Side-chain swaps in a minibinder against a PadR family regulator

Target, a bacterial PadR family transcriptional regulator: MIDMPISSRYNTVMDKTKASKEYLQGIPELLILRLLQSREMYGYEIVQSIKLETRGAIEFREGVIYPLLHSLHSKRLLAIRRAKVRGRERVYYRLTKAGLKRLNSKVADWNMVVDAVRGVLHGESAGDAHAAP

Starting minibinder, 87 residues: MDESVPFDDMTLAELEAFLRLVRRHPERFGASRQIALYMMIAEVPREDLSPEQRREVAEVIRRRRGEPEFEAAGLDDFFDELLRQLA

This is the structural model for those sequences.
């Protein structure tokens, strides 16, 4: 399995996002999988949906999204369906069972990290059993 | 300024015309747009592309991938896969 740092892809092709690029590692894959849980989409539809559903706070260009879709499909985390649109085959992506499993894992990891960071930034997390009297 | 039609909505003829523009004026297009273009053309069914068209895209990929903006994108495996599809 190729373990390439996602930040290296973002530094070159990700110039429209308002959030700092260093905090967005792993986010494009997470959002792609989540969007495709709801329904199948073609590539540009995914690009637009990320921008729309984050209300413009996060935008990934085609140069980030399309190679990732290609990779996720080659790993069988996505499946494709082809349909002719304007005389050319358009590729629609959908989530496979393996893709859903990966999505659930990534959501759990994300929530754990977010909760931990928020605890430090905004105060104590409840119920730390390691505290000594 | 000109709002680009997404590649997903272009005909094959429009993609080919856009590839020719990118070849002649690569400085007018960011790496992100060019990466998307290469993928869109490589995914065209083999019978809809001539051997010459496939070679043309492959040549552009080989030339551009070594440039700093493309190299920094970290997509060597992806470009290798596209080149295999175009062969």
């Amino acid at each position: 399995m190729i373990d390439m740092p996602i930040s290296s892809r973002y530094n070159t092709v990700m110039d429209k996002t308002k959030a700092s690029k260093e905090y967005l590692q792993g986010i494009p894959e997470l959002l792609i999988l989540r969007l495709l849980q709801s329904r199948e989409m073609y590539g540009y539809e995914i690009v637009q949906s990320i921008k729309l559903e984050t209300r413009g706070a996060i935008e990934f260009r085609e140069g980030v999204i399309y190679p990732l879709l290609h990779s996720l499909h080659s790993k069988r985390l996505l499946a494709i369906r082809r349909a002719k649109v304007r005389g050319r085959e358009r590729v629609y992506y959908r989530l496979t069972k393996a893709g859903l499993k990966r999505l659930n894992s990534k959501v759990a990891d994300w929530n754990m990290v977010v909760d931990a960071v928020r605890g430090v930034l905004h105060g104590e997390s409840a119920g730390d059993a390691h505290a000594a009297p | 300024m000109d709002e680009s039609v997404p590649f997903d909505d272009m005909t094959l003829a429009e993609l080919e015309a856009f590839l020719r523009l990118v070849r002649r004026h690569p400085e007018r297009f960011g790496a992100s747009r060019q990466i998307a273009l290469y993928m869109m053309i490589a995914e065209v069914p083999r019978e809809d592309l001539s051997p010459e068209q496939r070679r043309e895209v492959a040549e552009v990929i080989r030339r551009r991938r070594g440039e700093p903006e493309f190299e920094a994108a970290g997509l060597d495996d992806f470009f290798d896969e596209l080149l295999r599809q175009l062969a």

The target site combined a helical face bearing E62, G63, Y66, P67 and H70, a patch around Y42 and Y44, and a stretch of strands and loop carrying R82, R86, R88 and R90. The binder laid helix 2 across the helical face, while its loop from P6 to M10 reached the tyrosines and arginines. Every effect on binding described here, like every structure, was computed rather than measured. Each mutant was compared with its parent, the best design up to that point.

The first mutant combined F7→S and M39→F. Binder F7 had hydrogen-bonded through its backbone to target R88, and M39, in binder helix 2, had rested against target Y66 and H70. Predicted affinity fell sharply. The mutant could not be placed reliably on the target, so neither swap could be singled out.

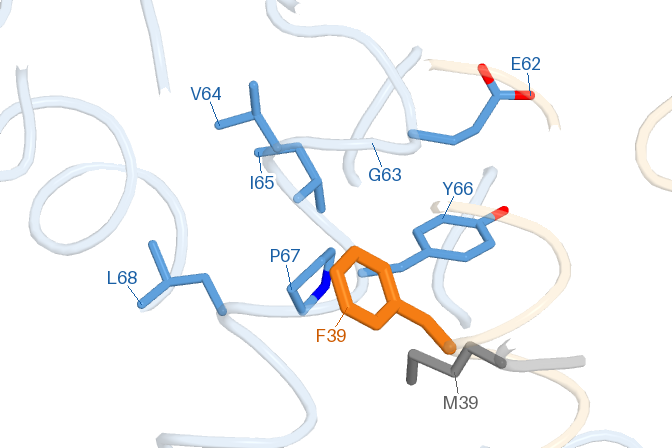
M39→F overlaid on the parent's pose, with the old side chain gray, the new one orange, and target residues including Y66 and P67 blue. In every panel, a dashed line is a polar contact in that particular model; the discussion ignores those that don't recur across predictions.

E43→A removed a helix 2 glutamate that only grazed target H70, R82, V91 and Y93. The mutant ranked lower. A43 touched target V91 and made a backbone hydrogen bond to R82, but the binder shifted, and its residues 7 to 9 lost backbone bonds to target R88 and R86. Those losses may have outweighed the local gains.

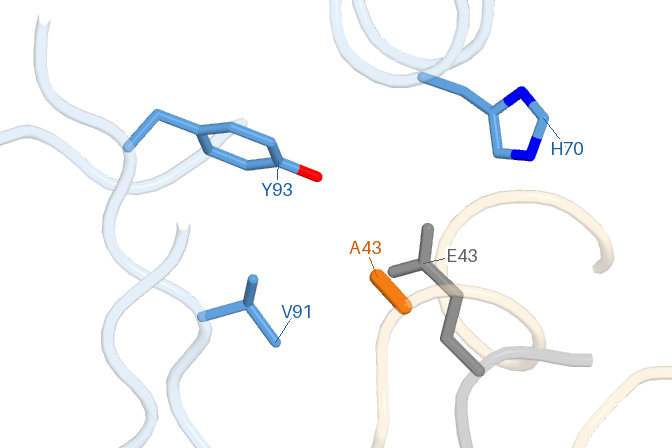
E43→A beside target H70, V91 and Y93.

F7→P, M39→F and F70→I came together, altering the loop residue bonded to target R88, the methionine against target Y66 and H70, and a helix 4 residue without lasting target contact. The combination was expected to hurt. In a shifted pose, P7 lay against target E62 and Y66, and F39 covered target Y66, P67 and H70. Binder D8 and D9 again lost backbone bonds to target R88 and R86, a plausible cost.

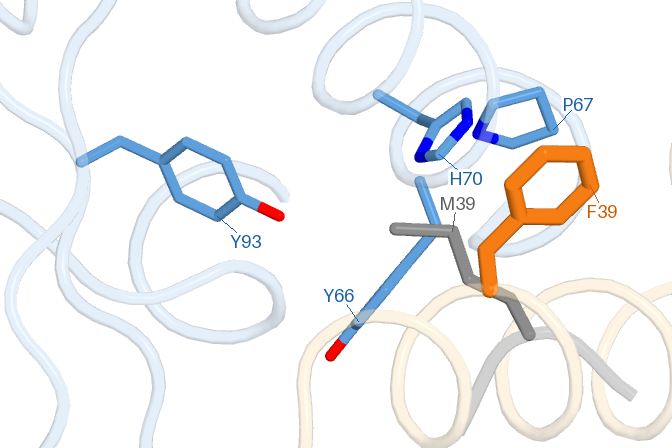
M39→F among target Y66, P67, H70 and Y93.

F7→P was then paired with M40→V, changing the same loop partner of target R88 and a helix 2 methionine that leaned on target Y66. This mutant was predicted to bind far worse, and it gave no dependable complex from which to read a cause.

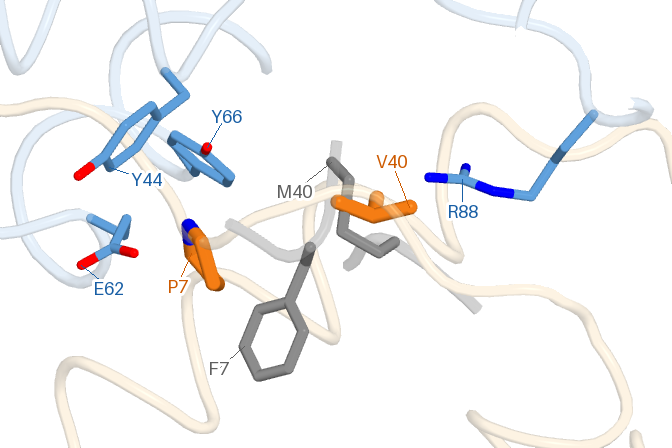
M40→V and F7→P overlaid on the parent's pose, near target Y44, E62, Y66 and R88.

D8→Q replaced a loop aspartate that nestled against target Y42 and Y44, hydrogen-bonded to Y66, and held R88 and R90 through its backbone. Predicted affinity dropped steeply, and no trustworthy pose emerged. Glutamine is longer and uncharged, so the position probably needed a short acidic side chain among those tyrosines and arginines.

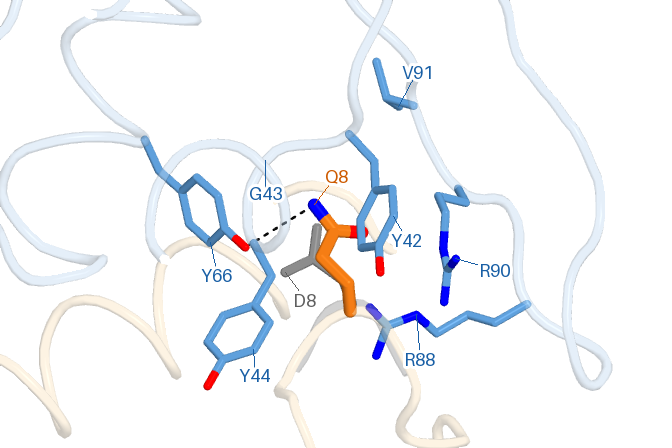
D8→Q amid target Y42, Y44, Y66, R88 and R90.

E71→K reversed a charge in binder helix 4 that had no regular target partner, while L82→F enlarged a helix 5 residue that brushed target H70. The pair ranked lower. Neither new residue held onto the target, and as the binder moved, its I35 left target G63 and P67 and its M39 left target H70. The swaps may have disturbed the seating of helix 2 indirectly.

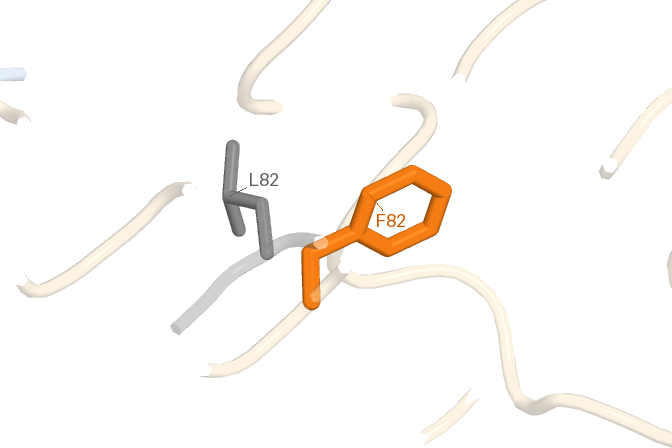
L82→F with the parent overlaid on the mutant's pose and no target residue near enough to draw.

M40→V was tried alone, shortening the helix 2 side chain that met target Y66. Predicted affinity rose, and this mutant became the parent. V40 still touched that tyrosine, binder D8 gained a hydrogen bond to the backbone of target Y44, and binder E43 settled against target V91. The compact valine perhaps let its neighbors sit closer. By comparison, the earlier loss with F7→P and M40→V pointed to the proline in that setting.

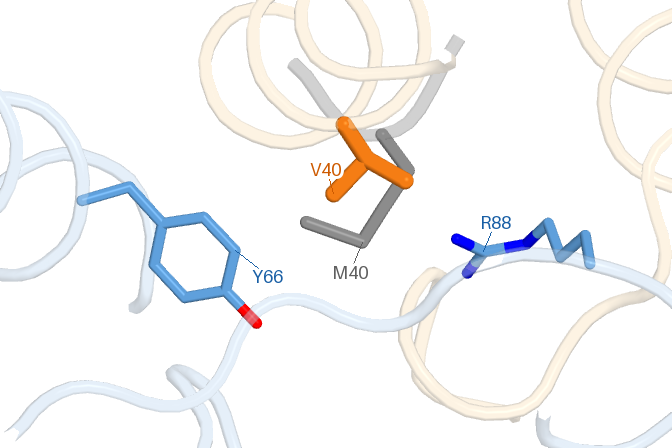
M40→V next to target Y66 and R88.

On the V40 parent, M39→F changed the contact with target Y66 and H70, and Q53→L changed a helix 3 residue outside the interface. The ranking was essentially unchanged, so neither swap was kept. F39 added target P67 to its partners, binder D9 hydrogen-bonded to target Y42, and binder E43 traded a backbone bond to target R82 for a salt bridge. However, binder F78 and E81 withdrew from target P67 and H70, so gains and losses may have cancelled.

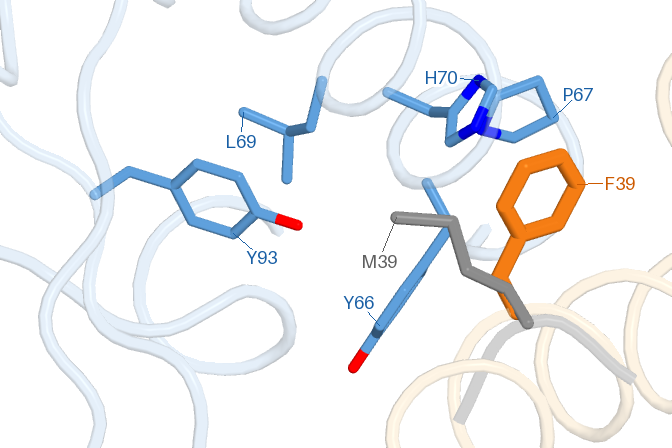
M39→F with target Y66, P67, L69, H70 and Y93.

Another mutant carried F7→P, M39→F and G66→D. Binder F7 had bonded to target R88, M39 had touched target Y66 and H70, and G66 lay in a binder loop with no persistent target contact. The mutant ranked higher, and all three swaps joined V40 in the new parent. P7 preserved the backbone bond, and F39 spanned target Y66, P67 and H70. As the pose shifted, binder D8 gained a salt bridge to target R88 and a hydrogen bond to the G43 backbone, and binder D9 bonded to target Y42. The backbone bonds from binder D9 to target R86 and from binder E43 to target R82 were lost, as was the contact of V40 with target Y66.

No single swap could take the credit. P7 had appeared in lower-ranked mutants with either F39 or V40, which suggested that it might need both, although a contribution from binder D66 could not be excluded.

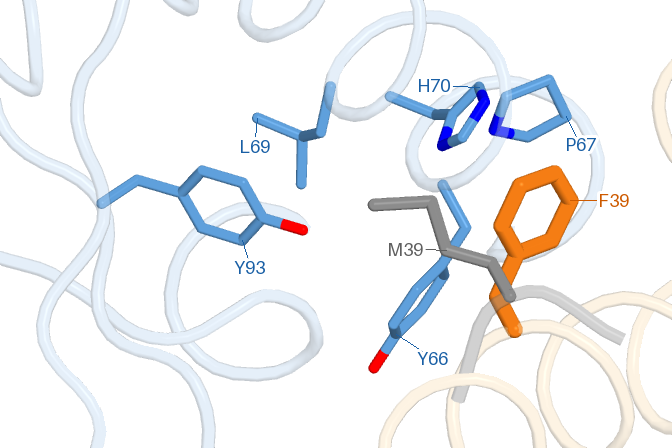
M39→F facing target Y66, P67, L69, H70 and Y93.

D8→E, E14→K and A36→R followed. Binder D8 was the hub of the loop's hydrogen bonds, E14 in helix 1 skimmed target R86, and A36 in helix 2 fitted against target E62 and Y66. The set was expected to hurt greatly, and no reliable pose was found. A longer acid at 8, a positive charge near an arginine, or crowding at 36 could each have been responsible.

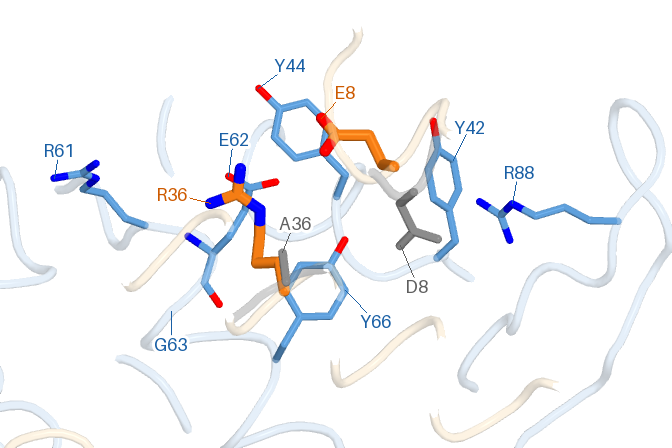
D8→E and A36→R overlaid on the parent's pose, near target Y42, Y44, E62, Y66 and R88.

D9→S was combined with A73→I. Binder D9 had touched and hydrogen-bonded to target Y42 and formed a salt bridge with R90, whereas A73 in helix 4 scarcely reached target M14. This mutant ranked far lower, with its placement uncertain. Loss of the salt bridge was a reasonable suspect, though neither swap was tested alone.

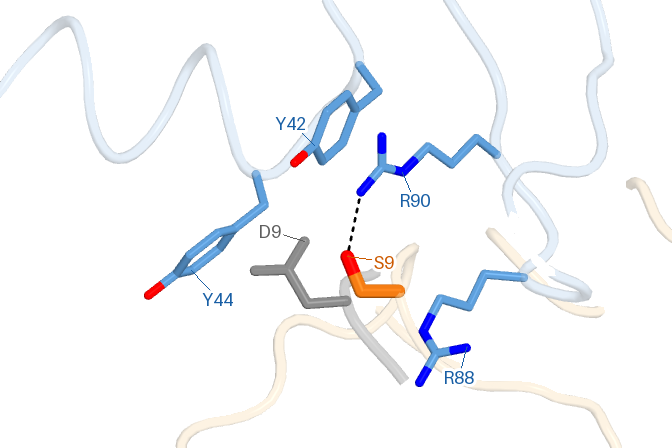
D9→S beside target Y42, Y44, R88 and R90.

M10→Q, T11→Y and R33→H altered the binder's loop and helix 2. M10 had made a backbone bond to target R88, T11 had rested on target R86, and R33 had formed a salt bridge with target E62. Binding was predicted to be much worse, and the complex could not be modelled with confidence. Histidine, shorter and mostly neutral, would probably have weakened the bridge, but the loop swaps could also have mattered.

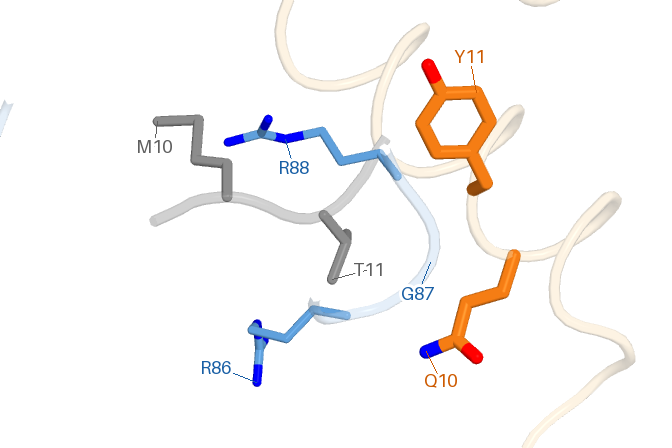
T11→Y and M10→Q overlaid on the parent's pose, by target R86, G87 and R88.

R33→H appeared again with P6→M and E69→S. Besides the bridge to target E62, these affected the loop proline against target Y44 and a helix 4 glutamate against target V13. Predicted affinity fell a long way, again without a credible pose. Two such losses sharing H33 cast suspicion on it without isolating it.

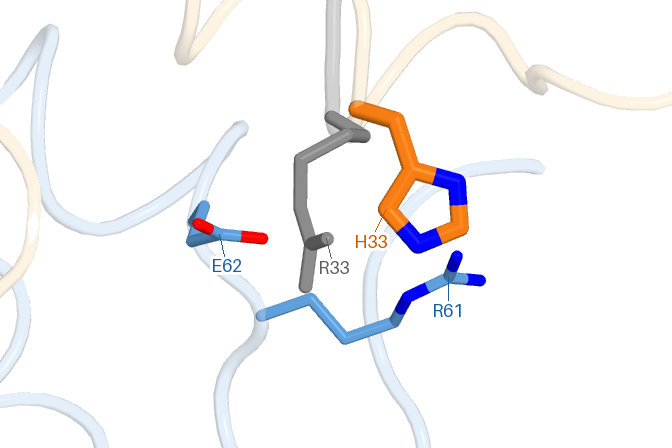
R33→H overlaid on the parent's pose, opposite target R61 and E62.

V40→A trimmed a residue that by then only grazed target R88. Alongside it in helix 4, E69→F replaced the glutamate against target V13, and A72→H changed a residue with no stable target partner. The mutant was predicted to bind far worse. A40 still grazed target R88, and neither new ring engaged the target steadily. The pose shifted, and binder D8 and E43 lost their salt bridges to target R88 and R82, a possible cause even though E43 regained its backbone bond.

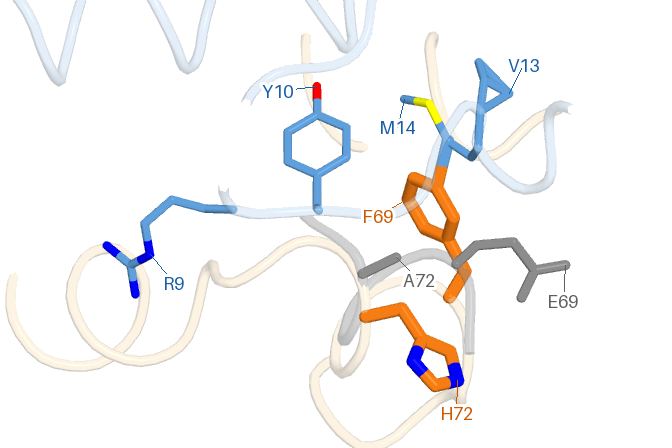
E69→F and A72→H near target R9, Y10, V13 and M14.

E43→A was revisited in this parent, where the glutamate formed a salt bridge with target R82 and lay against V91. It ranked far lower and yielded no dependable pose. The penalty exceeded that in the starting design, probably because the glutamate had since become more involved in the interface.

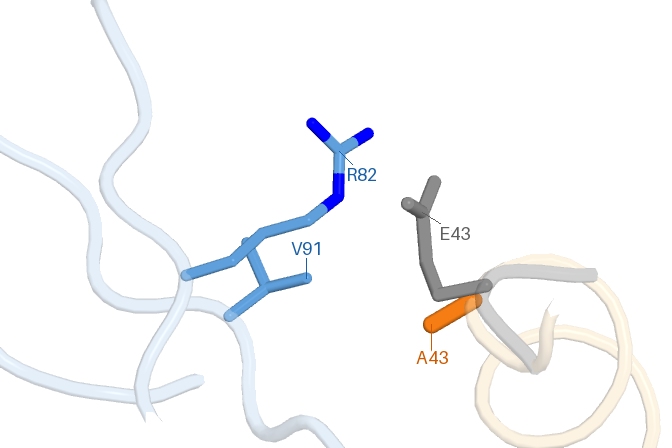
E43→A overlaid on the parent's pose, beside target R82 and V91.

E16→I in binder helix 1 was paired with L49→F in a binder loop, and neither old residue had sustained contact with the target. The pair was expected to help, and both swaps were kept. The new residues also stayed off the target. Elsewhere, binder D9 regained its backbone bond to target R86 while ceasing to pack against Y42, V40 returned to target Y66, and binder E43 moved its salt bridge from target R82 to R88. Altered packing within the binder was a possible cause, but the contacts offered no direct explanation.

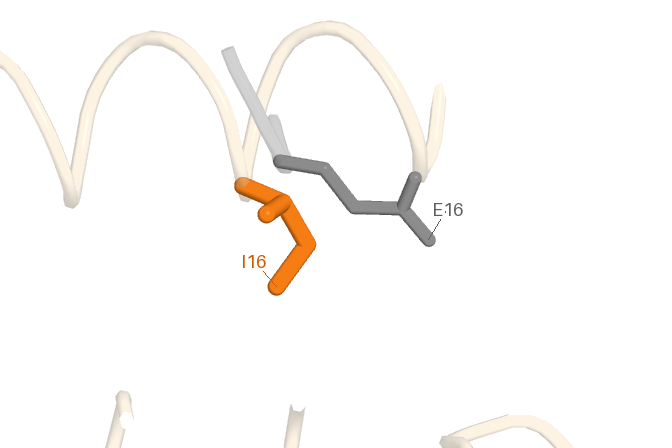
E16→I, with no target residue close enough to show.

That mutant was the best design overall and ranked far above the start. It carried F7→P, E16→I, M39→F, M40→V, L49→F and G66→D, and its interface was predicted with confidence.

Final minibinder: MDESVPPDDMTLAELIAFLRLVRRHPERFGASRQIALYFVIAEVPREDFSPEQRREVAEVIRRRRDEPEFEAAGLDDFFDELLRQLA

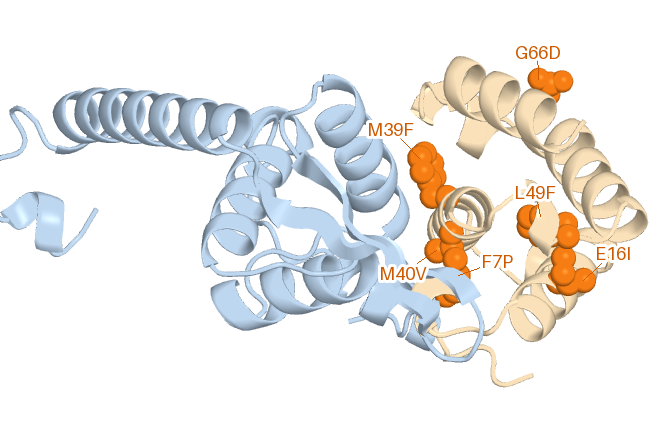
The whole final complex, with the target pale blue, the binder pale orange, and side chains that differ from the start as orange spheres.

Taken together, the predictions favored an acidic binder loop against the target's tyrosines and arginines. Aspartate at binder position 8 was central, reaching target Y42, G43, Y44, Y66, R88 and R90. Binder D9 added a salt bridge to target R90, P6 rested on target Y44, and the backbone at positions 7 and 10 held target R88. Along binder helix 2, the favored arrangement placed R33 opposite target E62, nonpolar I35, A36 and F39 over the face around target Y66 and P67, a compact valine at 40, and glutamate at 43 near target R82 and R88. Single swaps supported D8, V40 and E43 most directly, whereas P7 and F39 were favored only in combination.

The predictions argued against glutamine at binder position 8 and alanine at 43. With less certainty, since these came in groups, they also disfavored removing the charges at 9 and 33, lengthening the acid at 8, or adding bulk at 36. Swaps away from the interface moved predicted affinity in both directions, so they could not be assumed harmless and had to be judged by how the loop and helix 2 sat afterward.